# Substitutions at a minibinder interface with GroES

The target is the co-chaperonin GroES from Acholeplasmataceae.

Target sequence: MIKPLKNNVILEIKKEETKTESGIILTTESKTKSQFGCVLEVGPEVTSLSKGDEVVYKNYSGTTVEIKGVEYMIIKEEDILAIVK

Starting minibinder sequence: SPEVLRLMKEYGLTLTREEDDGEIIYVVKYRGIARKSGDEIIMTLYIDEKDIKDLPDDLKEFVEYIELAKQ

Structure prediction before any mutation:
């Protein structure tokens, strides 16, 4: 598991539907939908988020990492726009 | 910048410019193998064109995560 540094947050993102449409549609769908993720880990400097929070985040920010087909996102706390309640 | 080029060469990174529904994004990709498990690792850094000036700092953080993922 990747450990977030500083004010970074690890998100679990839902995948799959975008893969079946094609590479072009995949990127288009990501841009037009609200970006939702579940917080898996928070860095030591994170103050407003906790594990298990569902959040909306800024499009095209951060880093994705894929290991054995499992995709995670590393994103800064500042690029998380809202917590879904 | 010279540091960006050095890091890209050291880690075998590629930088591409892509268009997504009229928006331009820059994509930096890493592909490698985890040392202990042997798993293939694919990491991707996305940068909106308006934020491209932040690439040097973002790349430094990106390679830190590459080293973590490679363990």
């Amino acid at each position: 598991m990747i450990k977030p540094l500083k004010n970074n947050v690890i998100l679990e993102i839902k995948k799959e539907e975008t893969k079946t449409e094609s590479g072009i549609i995949l990127t288009t769908e990501s841009k037009t939908k609200s970006q939702f993720g579940c917080v898996l880990e928070v860095g030591p400097e994170v103050t407003s988020l906790s594990k298990g929070d569902e959040v909306v985040y800024k499009n095209y920010s951060g880093t994705t990492v894929e290991i054995k087909g499992v995709e995670y996102m590393i994103i800064k706390e500042e690029d998380i726009l809202a917590i879904v309640k | 910048s010279p540091e960006v080029l050095r890091l890209m060469k050291e880690y075998g990174l590629t930088l591409t410019r892509e268009e997504d529904d009229g928006e331009i994004i820059y994509v930096v990709k890493y592909r490698g193998i985890a040392r202990k498990s042997g798993d293939e690792i694919i990491m991707t850094l996305y940068i909106d064109e308006k934020d491209i000036k932040d690439l040097p700092d973002d790349l430094k953080e990106f390679v830190e995560y590459i080293e973590l993922a490679k363990q």

All structures and binding outcomes described here are computational predictions, and none has been measured.

## The paired strand and the second helix

The first trial changes binder Ile42 to Asp, and the modelled interaction gets stronger. Both residues form a backbone hydrogen bond from the binder's third strand to target Glu66, but Asp replaces a packing contact with a nearby like charge, which would normally be a penalty. Elsewhere, binder Ile41 settles against target Ile67, while binder Tyr65 loses its packing against target Asn8. The new hydrophobic contact may outweigh these costs, although the cause is uncertain. Asp42 is carried forward.

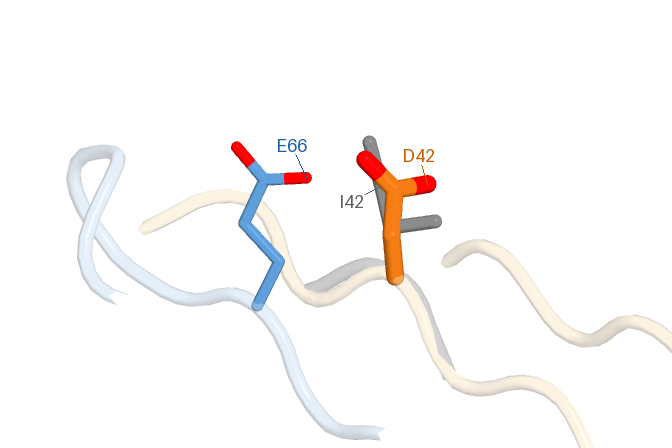
Binder Ile42 to Asp beside target Glu66, with the old side chain in gray, the new one in orange and the target in blue. Each close-up shows one of several predicted models, with close polar atoms joined by dashes; the text follows the consensus of the predictions, so the two can differ.

Binder Thr44 to Val is predicted to impair binding severely. Thr44 pairs backbone to backbone with target Thr64, whereas the variant cannot be placed reliably on the target. Val has a similar shape and the same backbone groups, so the missing hydroxyl may matter, but the contacts do not show why. Thr44 stays.

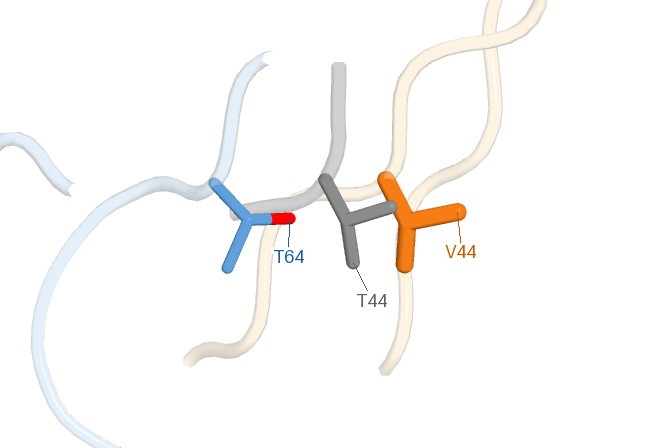
Binder Thr44 to Val near target Thr64, with the variant overlaid on the earlier design's pose.

In the binder's second helix, Phe62 to Tyr is computed to be strongly unfavorable. Phe62 rests against target Thr63, and no dependable binding arrangement emerges with Tyr. The added hydroxyl may lack room or a hydrogen-bond partner, and the substitution is dropped.

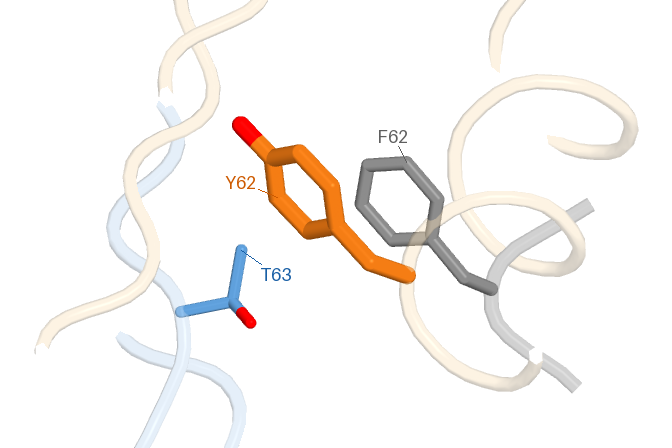
Binder Phe62 to Tyr, shown with target Thr63.

## Around target Tyr60, Leu5 and Ile67

With binder Ile25 to Gln, the modelled interaction gets weaker. Ile25, in the second strand, lies against target Tyr60. Gln instead forms a hydrogen bond to that residue's backbone, and binder Asp20 loses both its hydrogen bond and its packing with Tyr60. A close approach between binder Lys50 and target Lys58 also disappears, but neither this relief of repulsion nor the new bond appears to repay the lost contacts. Ile25 is retained.

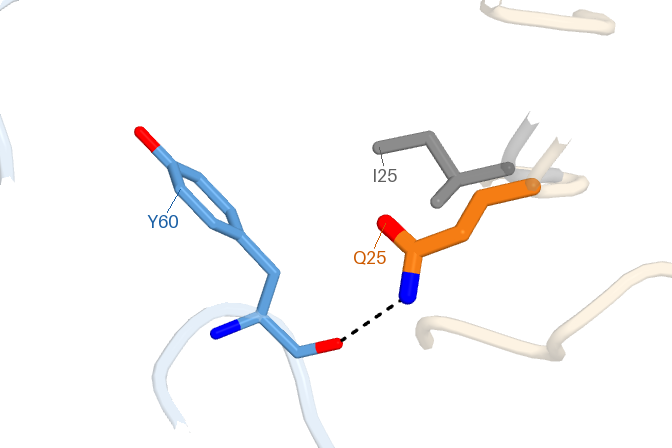
Binder Ile25 to Gln next to target Tyr60.

Changing binder Leu68 to Asp is computed to be unfavorable. From the second helix, Leu68 covers target Ile2 and Leu5, whereas Asp only grazes Met1 and Lys3. The salt bridge from binder Glu61 to target Lys76 is also lost, as is the contact of binder Glu64 with target Leu5. A short, charged side chain probably suits this nonpolar patch poorly, and the best design so far is unchanged.

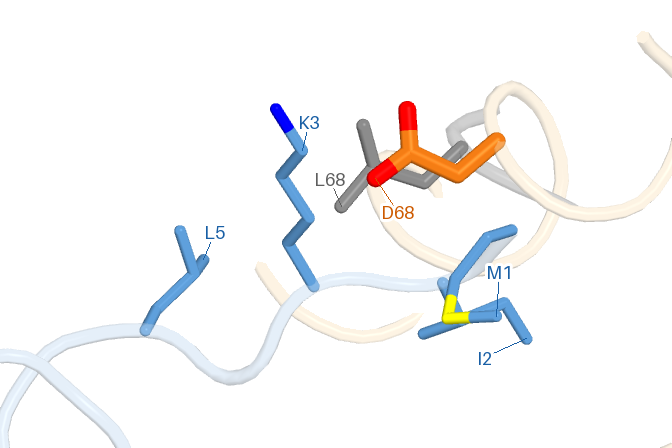
Binder Leu68 to Asp with target Met1, Ile2, Lys3 and Leu5.

Binder Glu40 to Tyr makes the modelled interaction much weaker and is not adopted. Glu40, in the third strand, has only marginal contact with target Glu66, Ile67 and Lys68, yet the variant has no reliable bound position. These light contacts do not explain so large an effect.

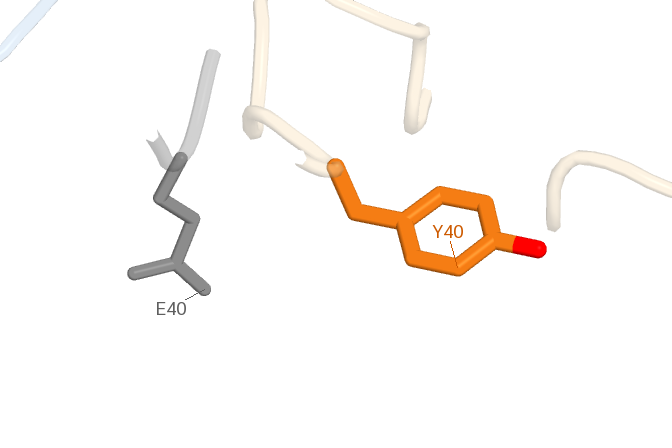
Binder Glu40 to Tyr overlaid on the earlier design's pose, with no target residue near enough to draw.

In the binder's first strand, Asp20 to Tyr is predicted to improve binding. Asp20 both touches target Tyr60 and forms a hydrogen bond with it, while Tyr keeps only the packing. A salt bridge between binder Asp39 and target Lys68 is lost as well. The broader aromatic surface against Tyr60 plausibly more than compensates for both polar interactions. Tyr20 joins Asp42 in the best design so far.

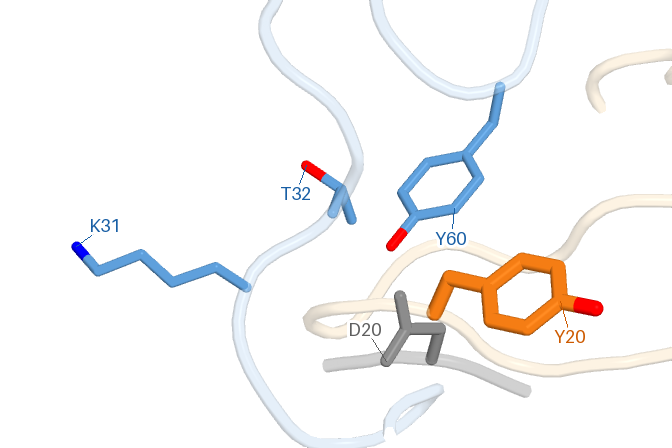
Binder Asp20 to Tyr with target Lys31, Thr32 and Tyr60.

The next trial, binder Tyr65 to Phe, is computed to be highly unfavorable. Tyr65 reaches from the second helix to sit among target Ile2, Pro4, Leu5 and Ile74, forming hydrogen bonds to the Leu5 backbone and to Asn8. Phe keeps only the Ile74 contact, and binder Glu64 also leaves target Leu5, although binder Asp39 regains its salt bridge to target Lys68. The hydroxyl probably holds the ring in place, so that removing it costs packing as well as hydrogen bonds. Tyr65 is kept.

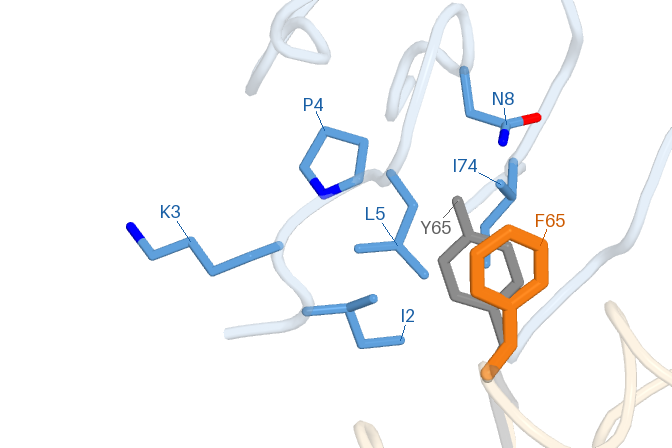
Binder Tyr65 to Phe among target Ile2, Lys3, Pro4, Leu5, Asn8 and Ile74.

## Side chains along the binder's sheet and helix

Binder Met43 to Leu leaves predicted binding about the same. Either side chain extends from the third strand to meet target Val65, suggesting that both supply adequate nonpolar surface. A new salt bridge between binder Asp21 and target Lys33 brings no evident net benefit, and Met43 remains.

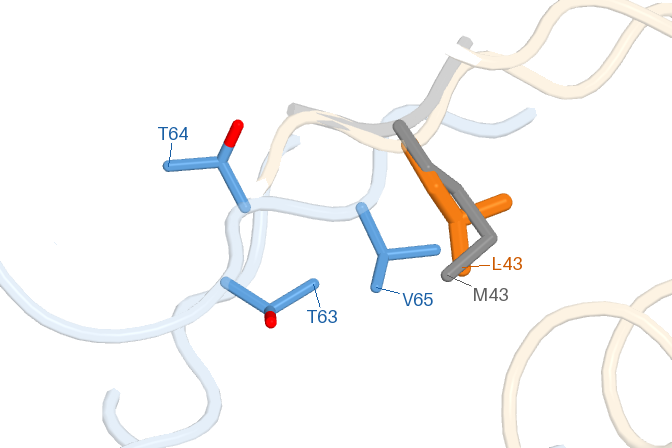
Binder Met43 to Leu alongside target Thr63, Thr64 and Val65.

Substituting binder Ile25 to Thr is predicted to impair binding. The smaller, more polar Thr scarcely reaches target Tyr60, which Ile contacts closely. Together with the Gln result, this suggests that the position needs enough hydrophobic bulk to lie against the tyrosine. Ile25 again stays.

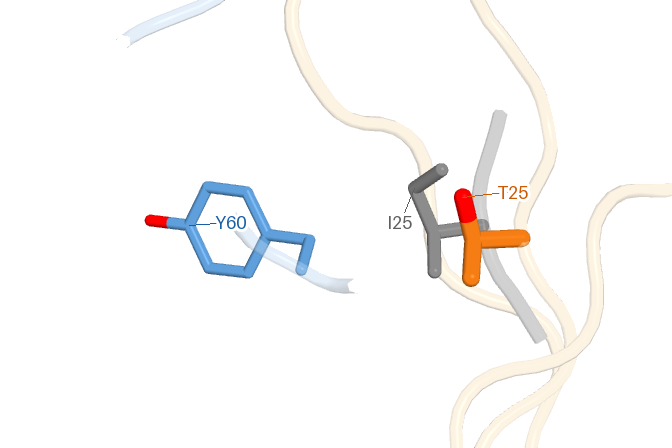
Binder Ile25 to Thr beside target Tyr60.

The modelled interaction weakens with binder Glu64 to Ala. Glu64 leans on target Leu5 from the second helix, while Ala makes no consistent target contact, and binder Tyr65 also loses its packing against Leu5. Despite its charge, Glu may contribute through its methylene groups, helping to enclose the leucine. The substitution is set aside.

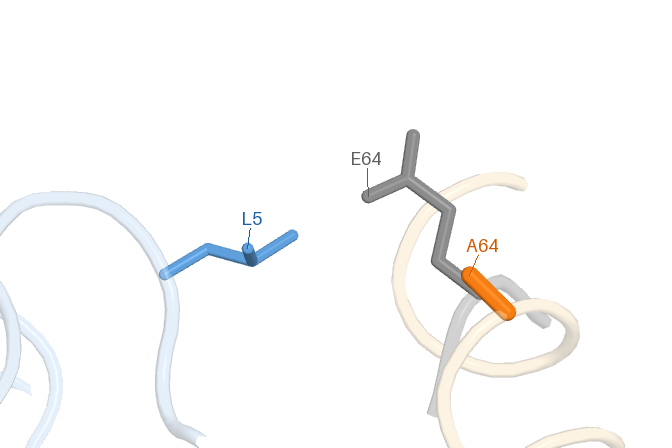
Binder Glu64 to Ala near target Leu5.

Binder Ile41 to Leu is computed to be unfavorable. Both residues contact target Ile67, and the variant even restores the salt bridge from binder Asp39 to target Lys68, so the contacts do not account for the result. One possibility is that the β-branched Ile better supports the third strand's extended conformation. Ile41 is retained.

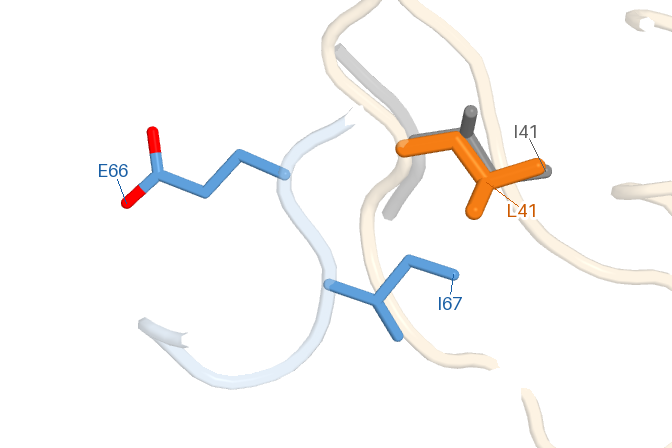
Binder Ile41 to Leu with target Glu66 and Ile67.

Further along that strand, binder Leu45 to Lys is predicted to impair binding greatly. Leu45 only brushes target Gly62 and Thr63, but with Lys the complex cannot be modelled with confidence. A charge here may disturb the binder's own packing or the seating of its strand, though the target contacts do not establish this. Leu45 stays.

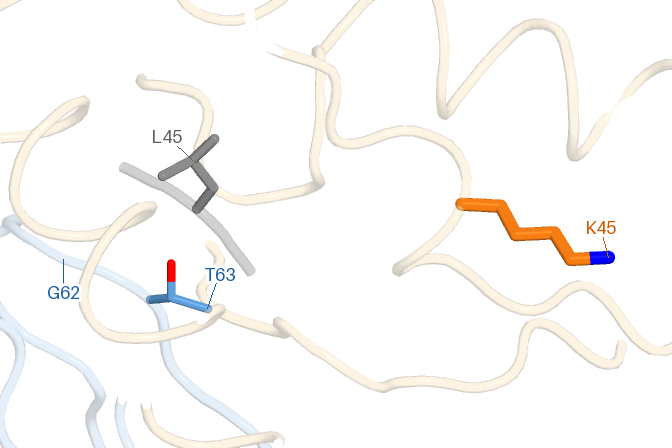
Binder Leu45 to Lys near target Gly62 and Thr63, with the variant superimposed on the earlier design's pose.

## The target's N-terminal segment and the interface rim

Binder Leu68 to Met strengthens the modelled interaction. In the best design so far, Leu68 lies against target Leu5 alone, whereas Met spans Ile2, Lys3 and Leu5. Its longer, flexible side chain appears to cover enough of this segment to offset the loss of the salt bridge between binder Glu61 and target Lys76. A preference for nonpolar reach would also fit the result with Asp. Met68 is carried forward.

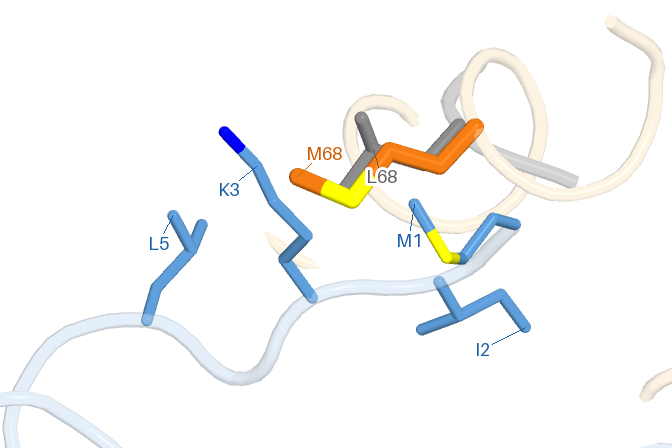
Binder Leu68 to Met with target Met1, Ile2, Lys3 and Leu5.

Reverting binder Tyr20 to Asp is computed to be unfavorable. Asp stays in contact with target Tyr60 and recovers its hydrogen bond, but this apparently counts for less than aromatic packing. The preference for Tyr20 therefore holds with either Leu or Met at binder position 68, and Tyr20 is kept.

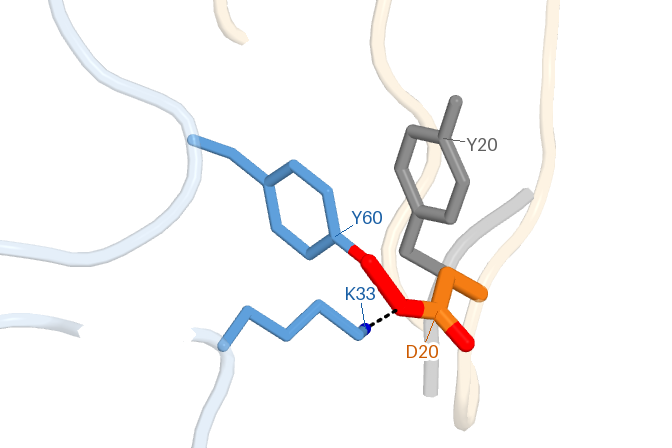
Binder Tyr20 to Asp with target Lys33 and Tyr60.

Predicted binding is essentially unchanged by binder Glu40 to Gln. Both residues only skim target Glu66, Ile67 and Lys68. The negative charge thus seems dispensable, and the earlier result with Tyr may instead reflect its bulk or shape. Glu40 remains.

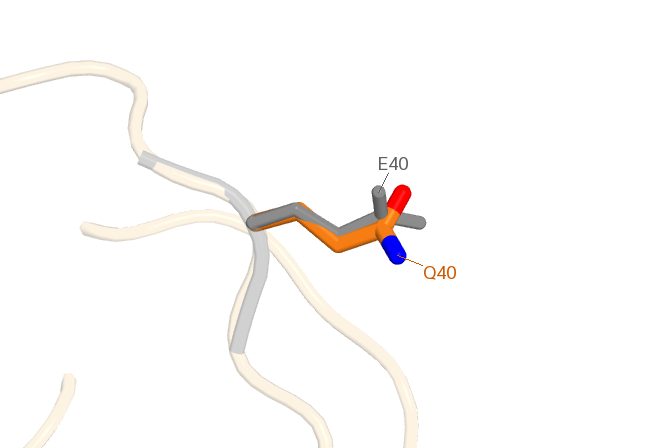
Binder Glu40 to Gln, with no target residue close enough to show.

Binder Asp21 to Trp is computed to be roughly neutral. This loop residue has only a glancing contact with target Tyr60 as Asp, and no lasting target contact as Trp. A large ring seems to add little unless it is positioned to meet the target, and Asp21 is retained.

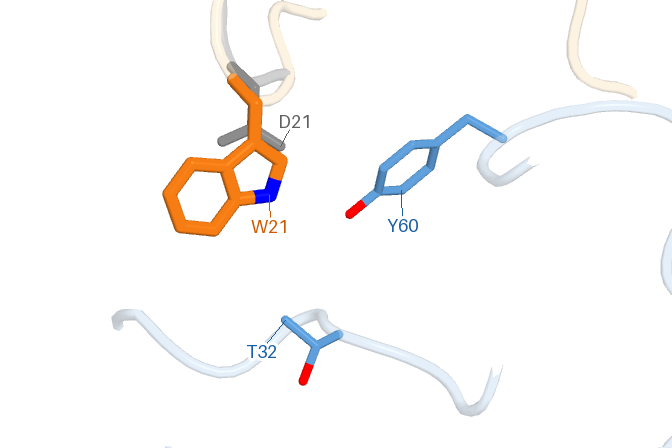
Binder Asp21 to Trp with target Thr32 and Tyr60.

## The interface as a whole

The best design overall combines Ile42 to Asp, Asp20 to Tyr and Leu68 to Met. It is predicted to bind far better than the starting design, and its interface is modelled with confidence.

Final sequence: SPEVLRLMKEYGLTLTREEYDGEIIYVVKYRGIARKSGDEIDMTLYIDEKDIKDLPDDLKEFVEYIEMAKQ

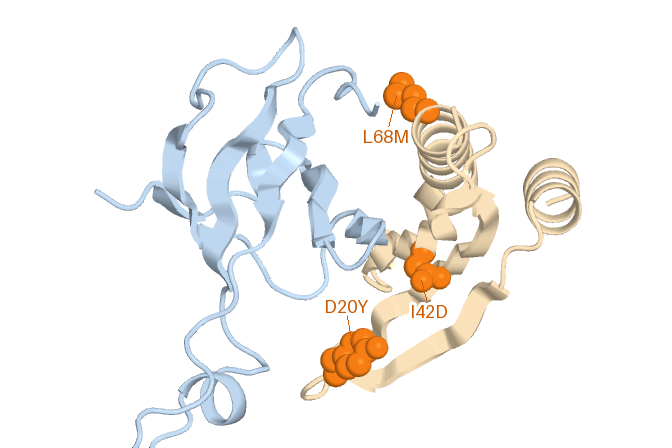
The whole final complex, with the target in pale blue, the binder in pale orange and side chains that differ from the start as orange spheres.

The predictions favor a binder that pairs a strand with the target, through backbone hydrogen bonds from binder Asp42, Thr44 and Tyr46 to target Glu66, Thr64 and Gly62, respectively. Hydrophobic side chains accompany the pairing, with binder Ile41 against target Ile67 and Met or Leu at binder position 43 against target Val65. Asp is preferred to Ile at position 42, for reasons that remain unclear.

Around target Tyr60, the predictions favor aromatic and aliphatic packing from binder Tyr20 and Ile25, joined by Tyr46. At the target's N-terminal segment, they favor binder Tyr65 with its hydrogen-bonding hydroxyl, a long nonpolar residue such as Met at position 68, and a side chain at position 64 long enough to reach target Leu5. On the same helix, Phe62 is preferred against target Thr63.

The largest predicted penalties come from Tyr at binder positions 40 or 62, Val at 44, Lys at 45 and Phe at 65. Polar residues at 25, Asp at 20 or 68, Leu at 41 and Ala at 64 are also disfavored. Across these trials, an added salt bridge or hydrogen bond does not by itself improve predicted binding, particularly when it comes at the expense of close packing.